# Side-chain substitutions in a minibinder against a DUF3786 protein

The target was a DUF3786 domain-containing protein from a Thermoproteota archaeon, possibly a single domain of it. Its binding site spanned helices, strands and loops, and combined aromatic side chains with charged and polar groups.

Target sequence: MGLLVAELLDIRGKLGFGSEISVLGYVIDPESMEVKDSFGWEVSEDVKRAILGILERYSRAEDIGVSGRLVNFRGLLGGSACYGVFYKEVIQPIVRVFGSSPRKLVEAGRRLGCRELSYGDASIELKPLPRVPLVYSVWRGDEELPPSANVLFDSTVTHYLPIEDIEALCEISTWRLCRLASTL

Starting binder, 91 residues: MSARKRREREVRRELWRALKEVYRDEFEAERERRARLGDRIPPSEETPDTYEEYLLRFGQEPLGNFELAKREFKEAFGSDDLEALLAYLEQ

Here is the predicted structure of the unmutated complex.
Amino acid sequence: MGLLVAELLDIRGKLGFGSEISVLGYVIDPESMEVKDSFGWEVSEDVKRAILGILERYSRAEDIGVSGRLVNFRGLLGGSACYGVFYKEVIQPIVRVFGSSPRKLVEAGRRLGCRELSYGDASIELKPLPRVPLVYSVWRGDEELPPSANVLFDSTVTHYLPIEDIEALCEISTWRLCRLASTL
Amino acid sequence: MSARKRREREVRRELWRALKEVYRDEFEAERERRARLGDRIPPSEETPDTYEEYLLRFGQEPLGNFELAKREFKEAFGSDDLEALLAYLEQ
């Protein structure tokens, strides 16, 4: 606990953070280690533990910025072994919630401060961490094509986080988007 | 929808048709292999029991990667031509 608090205090002004430490609308108080949801919802202990662990590991990385080159999940170090979970917990929910109404992705993403992109039928960039952008894209299905989705990453992402954290961030990010979509 | 987005959808349909033929063969081959070997599937990689489920699970990824494919084709060949991209992907 003391070491993590020191790392969170050290991260302000570093790795792209300003004075506020927030991840996907979760605001972290580096002095108390409390995690509050900016939407007023309760924060589960599992989500709190995941976010604090991700921040701890991210805070240890050297800031090398981002490359601007996008890669898919299976192209990441360790991604092939984790793809089944990624498909089930990230891709399938996106398709289920947004596949018939892709514009809802943009509407939900704006609640998380997204930047709209021009890919697919709808696409957004979210930055759960300043050096870890996630690019969501959704294609609407039709009579012949199934709806489809993807999440792309900057090629530098595995410098900042191990594959398990990247997958967990995507699960949290996706769950947040889906929950926000349900309030539209 | 823009003319380019409409053409992209048409290209994705043609890609999907090609993938369905390839995945049908792969599904049947994989089912025969597992039946023959008594394979114990890892929990995260279980092969679906029906072709429809197999196609949705494994055919989803190439469709989802379409933006990446366009970017990589432009990097390699300097081209935004969707017909050329489709011909390249069907090789």
């Amino acid at each position: 606990m003391g070491l993590l608090v020191a790392e969170l205090l050290d991260i302000r002004g570093k790795l792209g953070f300003g004075s506020e430490i927030s991840v996907l609308g979760y605001v972290i108080d580096p002095e108390s280690m409390e995690v509050k949801d900016s939407f007023g919802w309760e924060v589960s202990e599992d989500v709190k533990r995941a976010i604090l662990g991700i921040l701890e590991r991210y805070s240890r990385a050297e800031d090398i910025g981002v490359s601007g080159r996008l890669v898919n999940f299976r192209g990441l170090l360790g991604g092939s072994a984790c793809y089944g979970v990624f498909y089930k917990e990230v891709i399938q929910p996106i398709v289920r919630v947004f596949g018939s109404s892709p514009r809802k992705l943009v509407e939900a993403g704006r609640r998380l401060g997204c930047r709209e992109l021009s890919y697919g039928d709808a696409s957004i960039e979210l930055k759960p961490l300043p050096r870890v952008p996630l690019v969501y894209s959704v294609w609407r299905g039709d009579e012949e094509l199934p709806p489809s989705a993807n999440v792309l990453f900057d090629s530098t992402v595995t410098h900042y986080l191990p594959i398990e954290d990247i997958e967990a961030l995507c699960e949290i990010s996706t769950w947040r988007l889906c929950r926000l979509a349900s309030t539209l | 929808m823009s003319a380019r987005k409409r053409r992209e959808r048409e290209v994705r349909r043609e890609l999907w048709r090609a993938l369905k033929e390839v995945y049908r063969d792969e599904f049947e081959a994989e089912r025969e292999r597992r039946a023959r070997l008594g394979d114990r599937i890892p929990p995260s990689e279980e092969t679906p029991d029906t072709y429809e489920e197999y196609l949705l699970r494994f055919g989803q990824e190439p469709l989802g990667n379409f933006e990446l494919a366009k970017r990589e084709f432009k990097e390699a060949f300097g081209s935004d031509d969707l017909e050329a991209l489709l011909a390249y992907l069907e090789q």

All structures and outcomes here were predicted computationally, and none was tested experimentally. In each round, a script made several substitutions in the working design, the best binder so far, and the variant was compared with it.

## Helix 1 and the acidic loop

Round 1 combined K5M, R9F and R17Q, and predicted binding was far weaker. In the starting binder, Lys5 had hydrogen-bonded to the backbone of target Ser118 and Gly120. Binder Arg9 had formed salt bridges with target Asp121 and Asp142, and binder Arg17 with target Glu144. The variant could not be placed reliably, plausibly because its neutral side chains no longer complemented this acidic surface. The starting binder remained the working design.

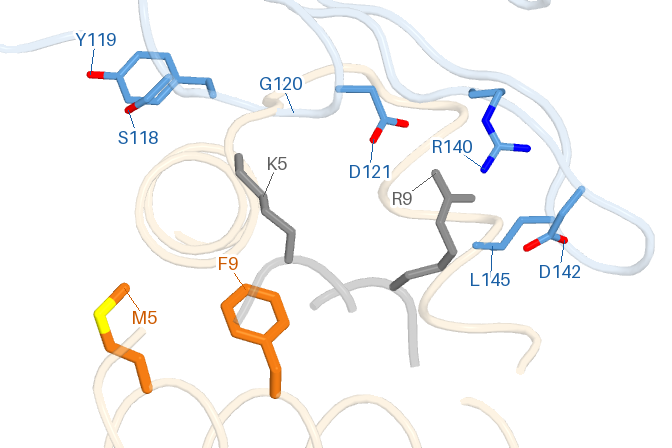
R9F and K5M, laid onto the earlier pose near target Ser118, Gly120, Asp121 and Asp142, with old side chains gray, new ones orange and target residues blue. Dashes in these pictures mark polar contacts in a single prediction; the text goes by what most predictions agree on, which may be fewer bonds.

## Helix 2 and the aromatic surface

In round 2, N65D and R71I made the binder more likely to bind, by the model. Binder Asn65 had hydrogen-bonded to target Asn150, and aspartate engaged Asn72 as well. Binder Arg71 had rested against target Leu70 and hydrogen-bonded to Tyr119, whereas isoleucine only grazed them. A compact hydrophobic residue may have suited that edge, but the two effects were not separated. Both substitutions entered the working design.

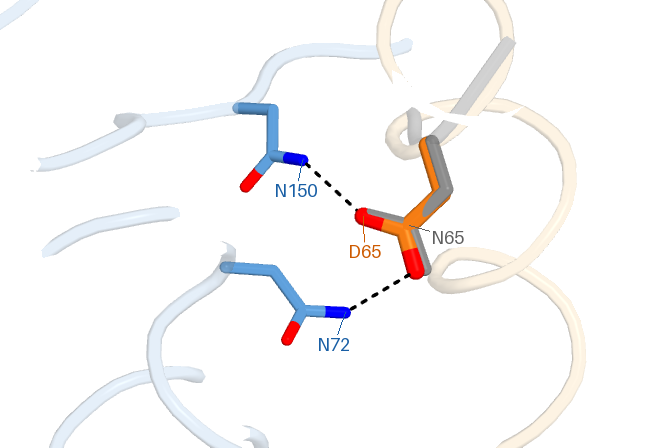
N65D beside target Asn72 and Asn150.

Round 3 tested R57V, Q60W and E67Y, with a strongly negative predicted effect. Binder Val57 lay against target Tyr83 and Tyr87, where arginine had only brushed Tyr87. Binder Tyr67 kept glutamate's packing with target Tyr119 and Trp139. Binder Trp60, however, contacted target Ser148 and gave up glutamine's contact with Tyr87 and hydrogen bond to the Pro147 backbone. The large rings may have fitted poorly, and the variant was discarded.

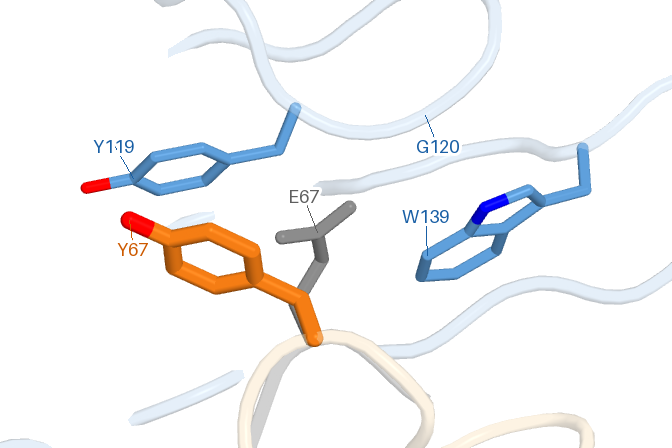
E67Y with target Tyr119, Gly120 and Trp139.

The round 4 variant, carrying R9W, G64H and E67V, was inferior by the score and was dropped. Binder Trp9 lay against target Gly141 and Leu145, ending arginine's close approach to the like-charged Arg140, while binder Val67 preserved the aromatic packing. Binder His64 contacted target Trp139 and Asn150 and hydrogen-bonded to Ser148, but glycine's backbone bond to Asn150 disappeared. Binder Arg12 also lost its bond to target Ser148, suggesting that the added bulk displaced existing interactions.

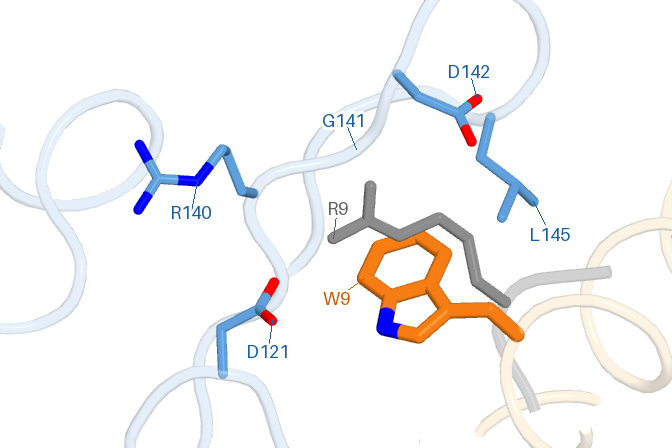
R9W near target Arg140, Gly141, Asp142 and Leu145.

L56K, R57H and E67V, in round 5, were together predicted to be very harmful and were not kept. Binder positions 56 and 57 had only skimmed target Tyr87; now Lys56 bonded to it through its backbone and His57 packed against it. Binder Val67 added target Leu152 to its neighbors. These apparent gains did not explain the outcome.

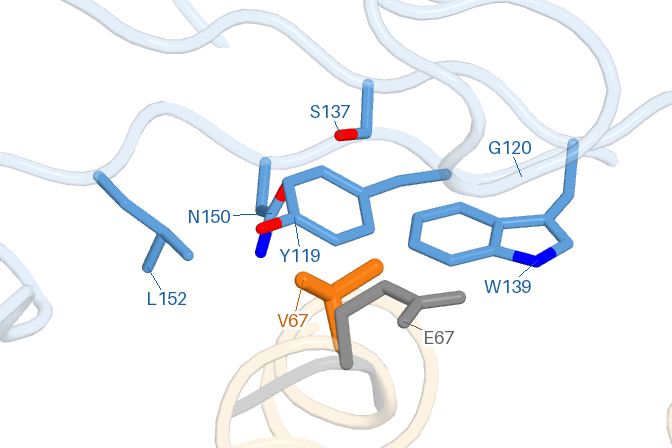
E67V among target Tyr119, Trp139 and Leu152.

## Contacts across both helices

With R9H, Q60L and F66S in round 6, the binder was much less likely to bind, by the model, and no dependable pose emerged. Leucine could not reproduce the side-chain hydrogen bonding of binder Gln60, and histidine largely removed the charge of binder Arg9. Binder Phe66 had hardly met target Trp139, so it may instead have supported the binder's fold. The working design stood.

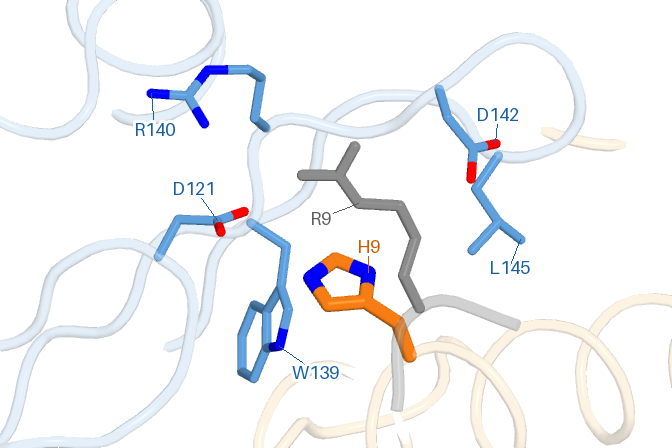
R9H near target Asp121, Arg140 and Asp142.

Round 7 introduced R12Q, E67Q and L68I; predicted binding was weaker, and the set was rejected. Binder Arg12 had lain along target Trp139 and Leu145 and bonded to Ser148, but the shorter glutamine retained only glancing contact. Binder Gln67 left target Trp139 for Leu152 and a hydrogen bond to Ser137, and binder Ile68 lost leucine's contact with target Asn72. Reduced coverage of Trp139 may have contributed.

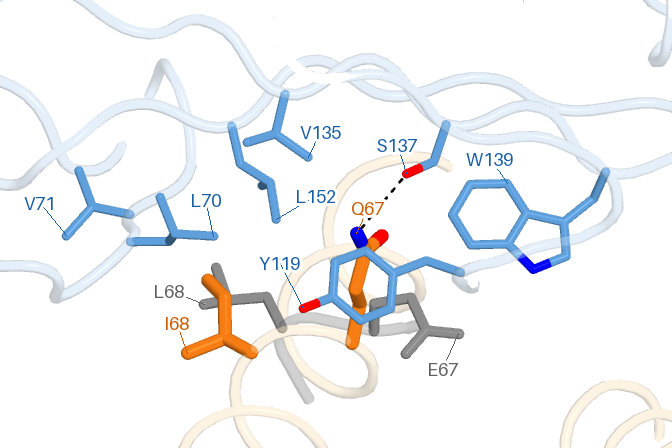
L68I and E67Q near target Leu70, Val71, Ser137, Trp139 and Leu152.

The pairing of K5M and F66P in round 8 was far inferior by the score and was also discarded. Again, the binder had no reliable placement. Methionine could not make the hydrogen bonds from binder Lys5 to the target backbone, and proline probably disturbed helix 2. Either could have been responsible.

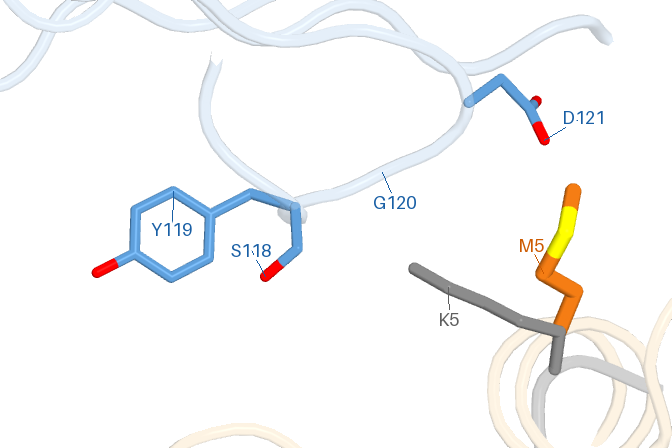
K5M beside target Ser118, Tyr119, Gly120 and Asp121.

In round 9, R13K and D65N were predicted to be harmless but offered no gain, so neither was adopted. Binder Lys13 reproduced arginine's salt bridge with target Asp142 and its packing against Glu144 and Leu145. Binder Asn65, like aspartate, bonded to target Asn72 and Asn150. Conserving the charge at 13 and the length at 65 appeared sufficient.

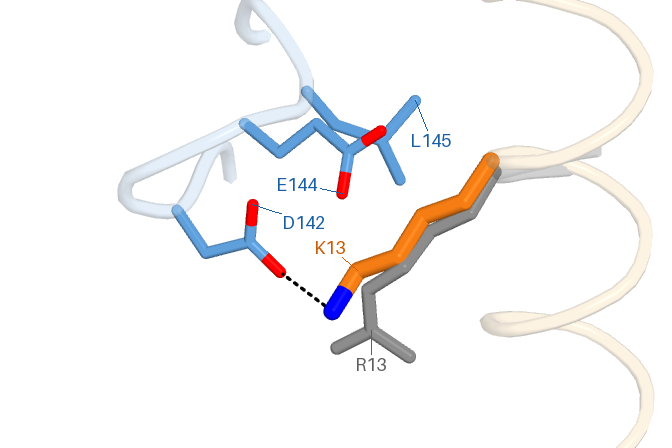
R13K with target Asp142, Glu144 and Leu145.

For E61Q, D65E and E67M in round 10, the predicted effect was negative, and the working design was retained. Binder Gln61 lost glutamate's salt bridge with target Arg74 and its packing against Tyr83. Binder Glu65, one carbon longer than aspartate, no longer bonded to target Asn72 or Asn150, and binder Gly64 also lost its bond to Asn150. Binder Met67 reached further, to target Ser137 and Leu152, which apparently did not compensate.

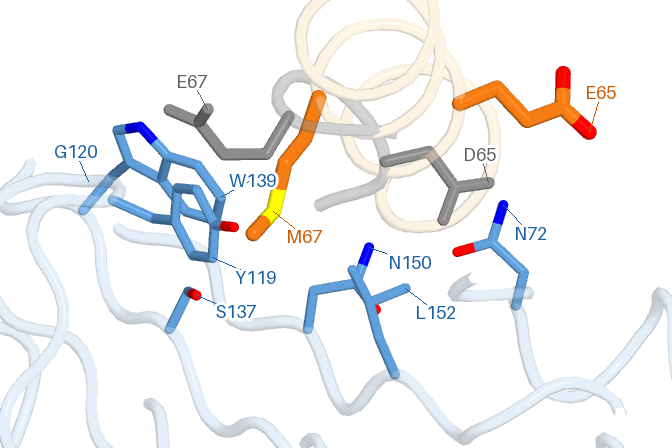
E67M and D65E near target Asn72, Tyr119, Trp139, Asn150 and Leu152.

L15F and G64A left predicted binding essentially unchanged in round 11 and were not carried forward. Binder position 15 made no consistent target contact with either residue. Binder Ala64 kept the backbone hydrogen bond to target Asn150 and added packing against it, suggesting room for a methyl group.

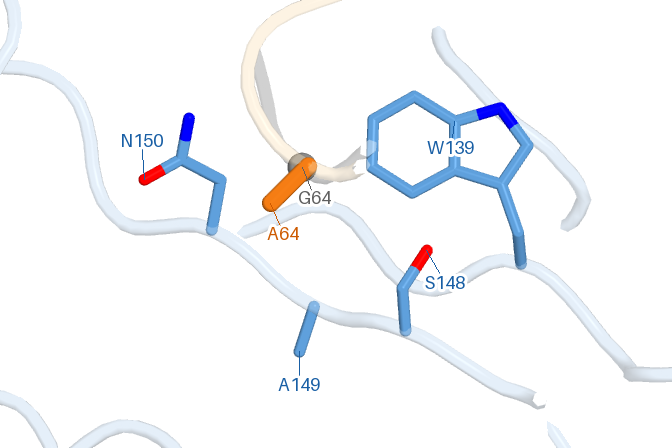
G64A beside target Trp139, Ser148, Ala149 and Asn150.

## Positions outside the contact surface

The round 12 variant, with R7E, Y23L and P48F, was superior by the score, and all three substitutions joined the working design. None of these binder positions contacted the target consistently, before or after. An effect on the binder's fold was possible, but the contacts offered no explanation.

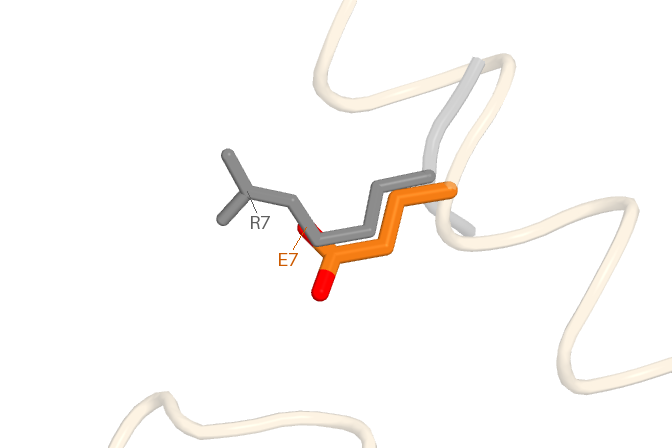
R7E, with no target residue close enough to draw.

Round 13 paired D39G with D65N, had a neutral predicted effect, and was not adopted. Binder position 39 lay in a loop without lasting target contact. Binder Asn65 again preserved the bonds to target Asn72 and Asn150, and binder Glu75 gained a salt bridge with target Arg69. This second neutral reversion suggested that R71I, rather than N65D, accounted for the round 2 gain.

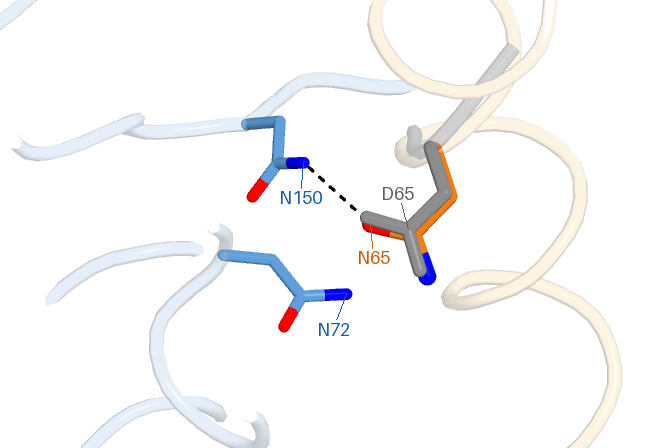
D65N beside target Asn72 and Asn150.

After R31K, E72Q and E83Q in round 14, the binder was about as likely to bind, by the model, and the working design was kept. These conservative substitutions, one in each binder helix, involved no persistent target contact.

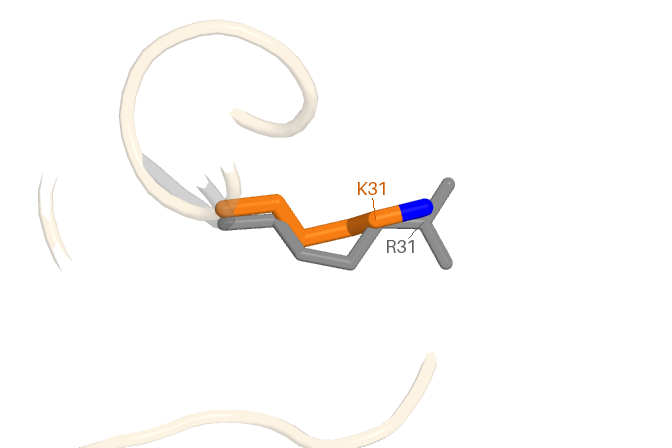
R31K, with the old binder laid onto the new pose and no target residue within drawing range.

In round 15, A29E, D39G and E53A made no appreciable difference to predicted binding and were left out. They altered the binder's charges, but neither the old nor the new residues regularly met the target.

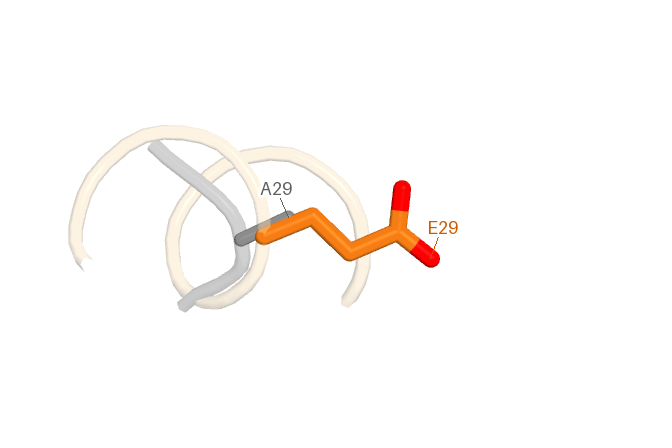
A29E, with no target residue near enough to show.

## The complete interface

The best design came from round 12 and carried R7E, Y23L, P48F, N65D and R71I. Its predicted binding was far stronger than that of the starting binder, and its interface was modelled with confidence.

Final sequence: MSARKREEREVRRELWRALKEVLRDEFEAERERRARLGDRIPPSEETFDTYEEYLLRFGQEPLGDFELAKIEFKEAFGSDDLEALLAYLEQ

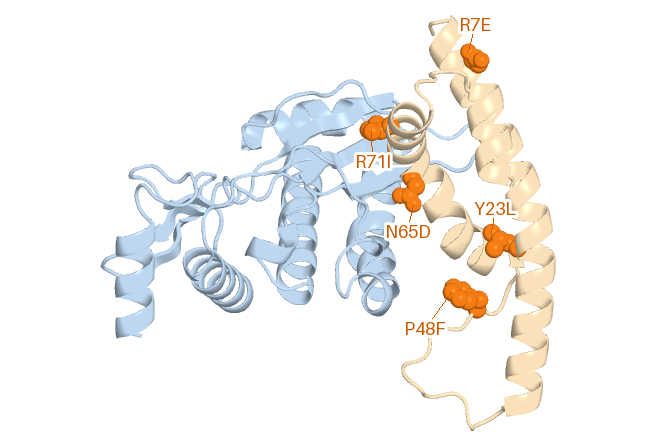
The final complex, with the target pale blue, the binder pale orange and side chains that differ from the start as orange spheres.

Because substitutions came in groups, preferences at single positions remained inferences. On binder helix 1, the predictions favored long, positive side chains: Lys5 at the backbone of target Gly120, Arg12 along target Trp139, and Arg9, Arg13 and Arg17 facing target Asp121, Asp142 and Glu144. Lysine also served at 13. Binder Trp16 and Leu63, never varied, covered target Leu145 and Pro146.

On binder helix 2, the predictions favored polar Gln60 by target Tyr87, acidic Glu61 opposite target Arg74, and glycine or alanine at 64 with aspartate or asparagine at 65 against target Asn150. They also favored binder Leu68 and Ile71 at the hydrophobic edge, and Glu67 beside target Tyr119 and Trp139, where every replacement came in a variant predicted to be worse. The changes to avoid, by the model, were neutralizing the interface charges of helix 1, adding bulk at binder positions 60 or 64, lengthening 65, and replacing Arg57 or Phe66.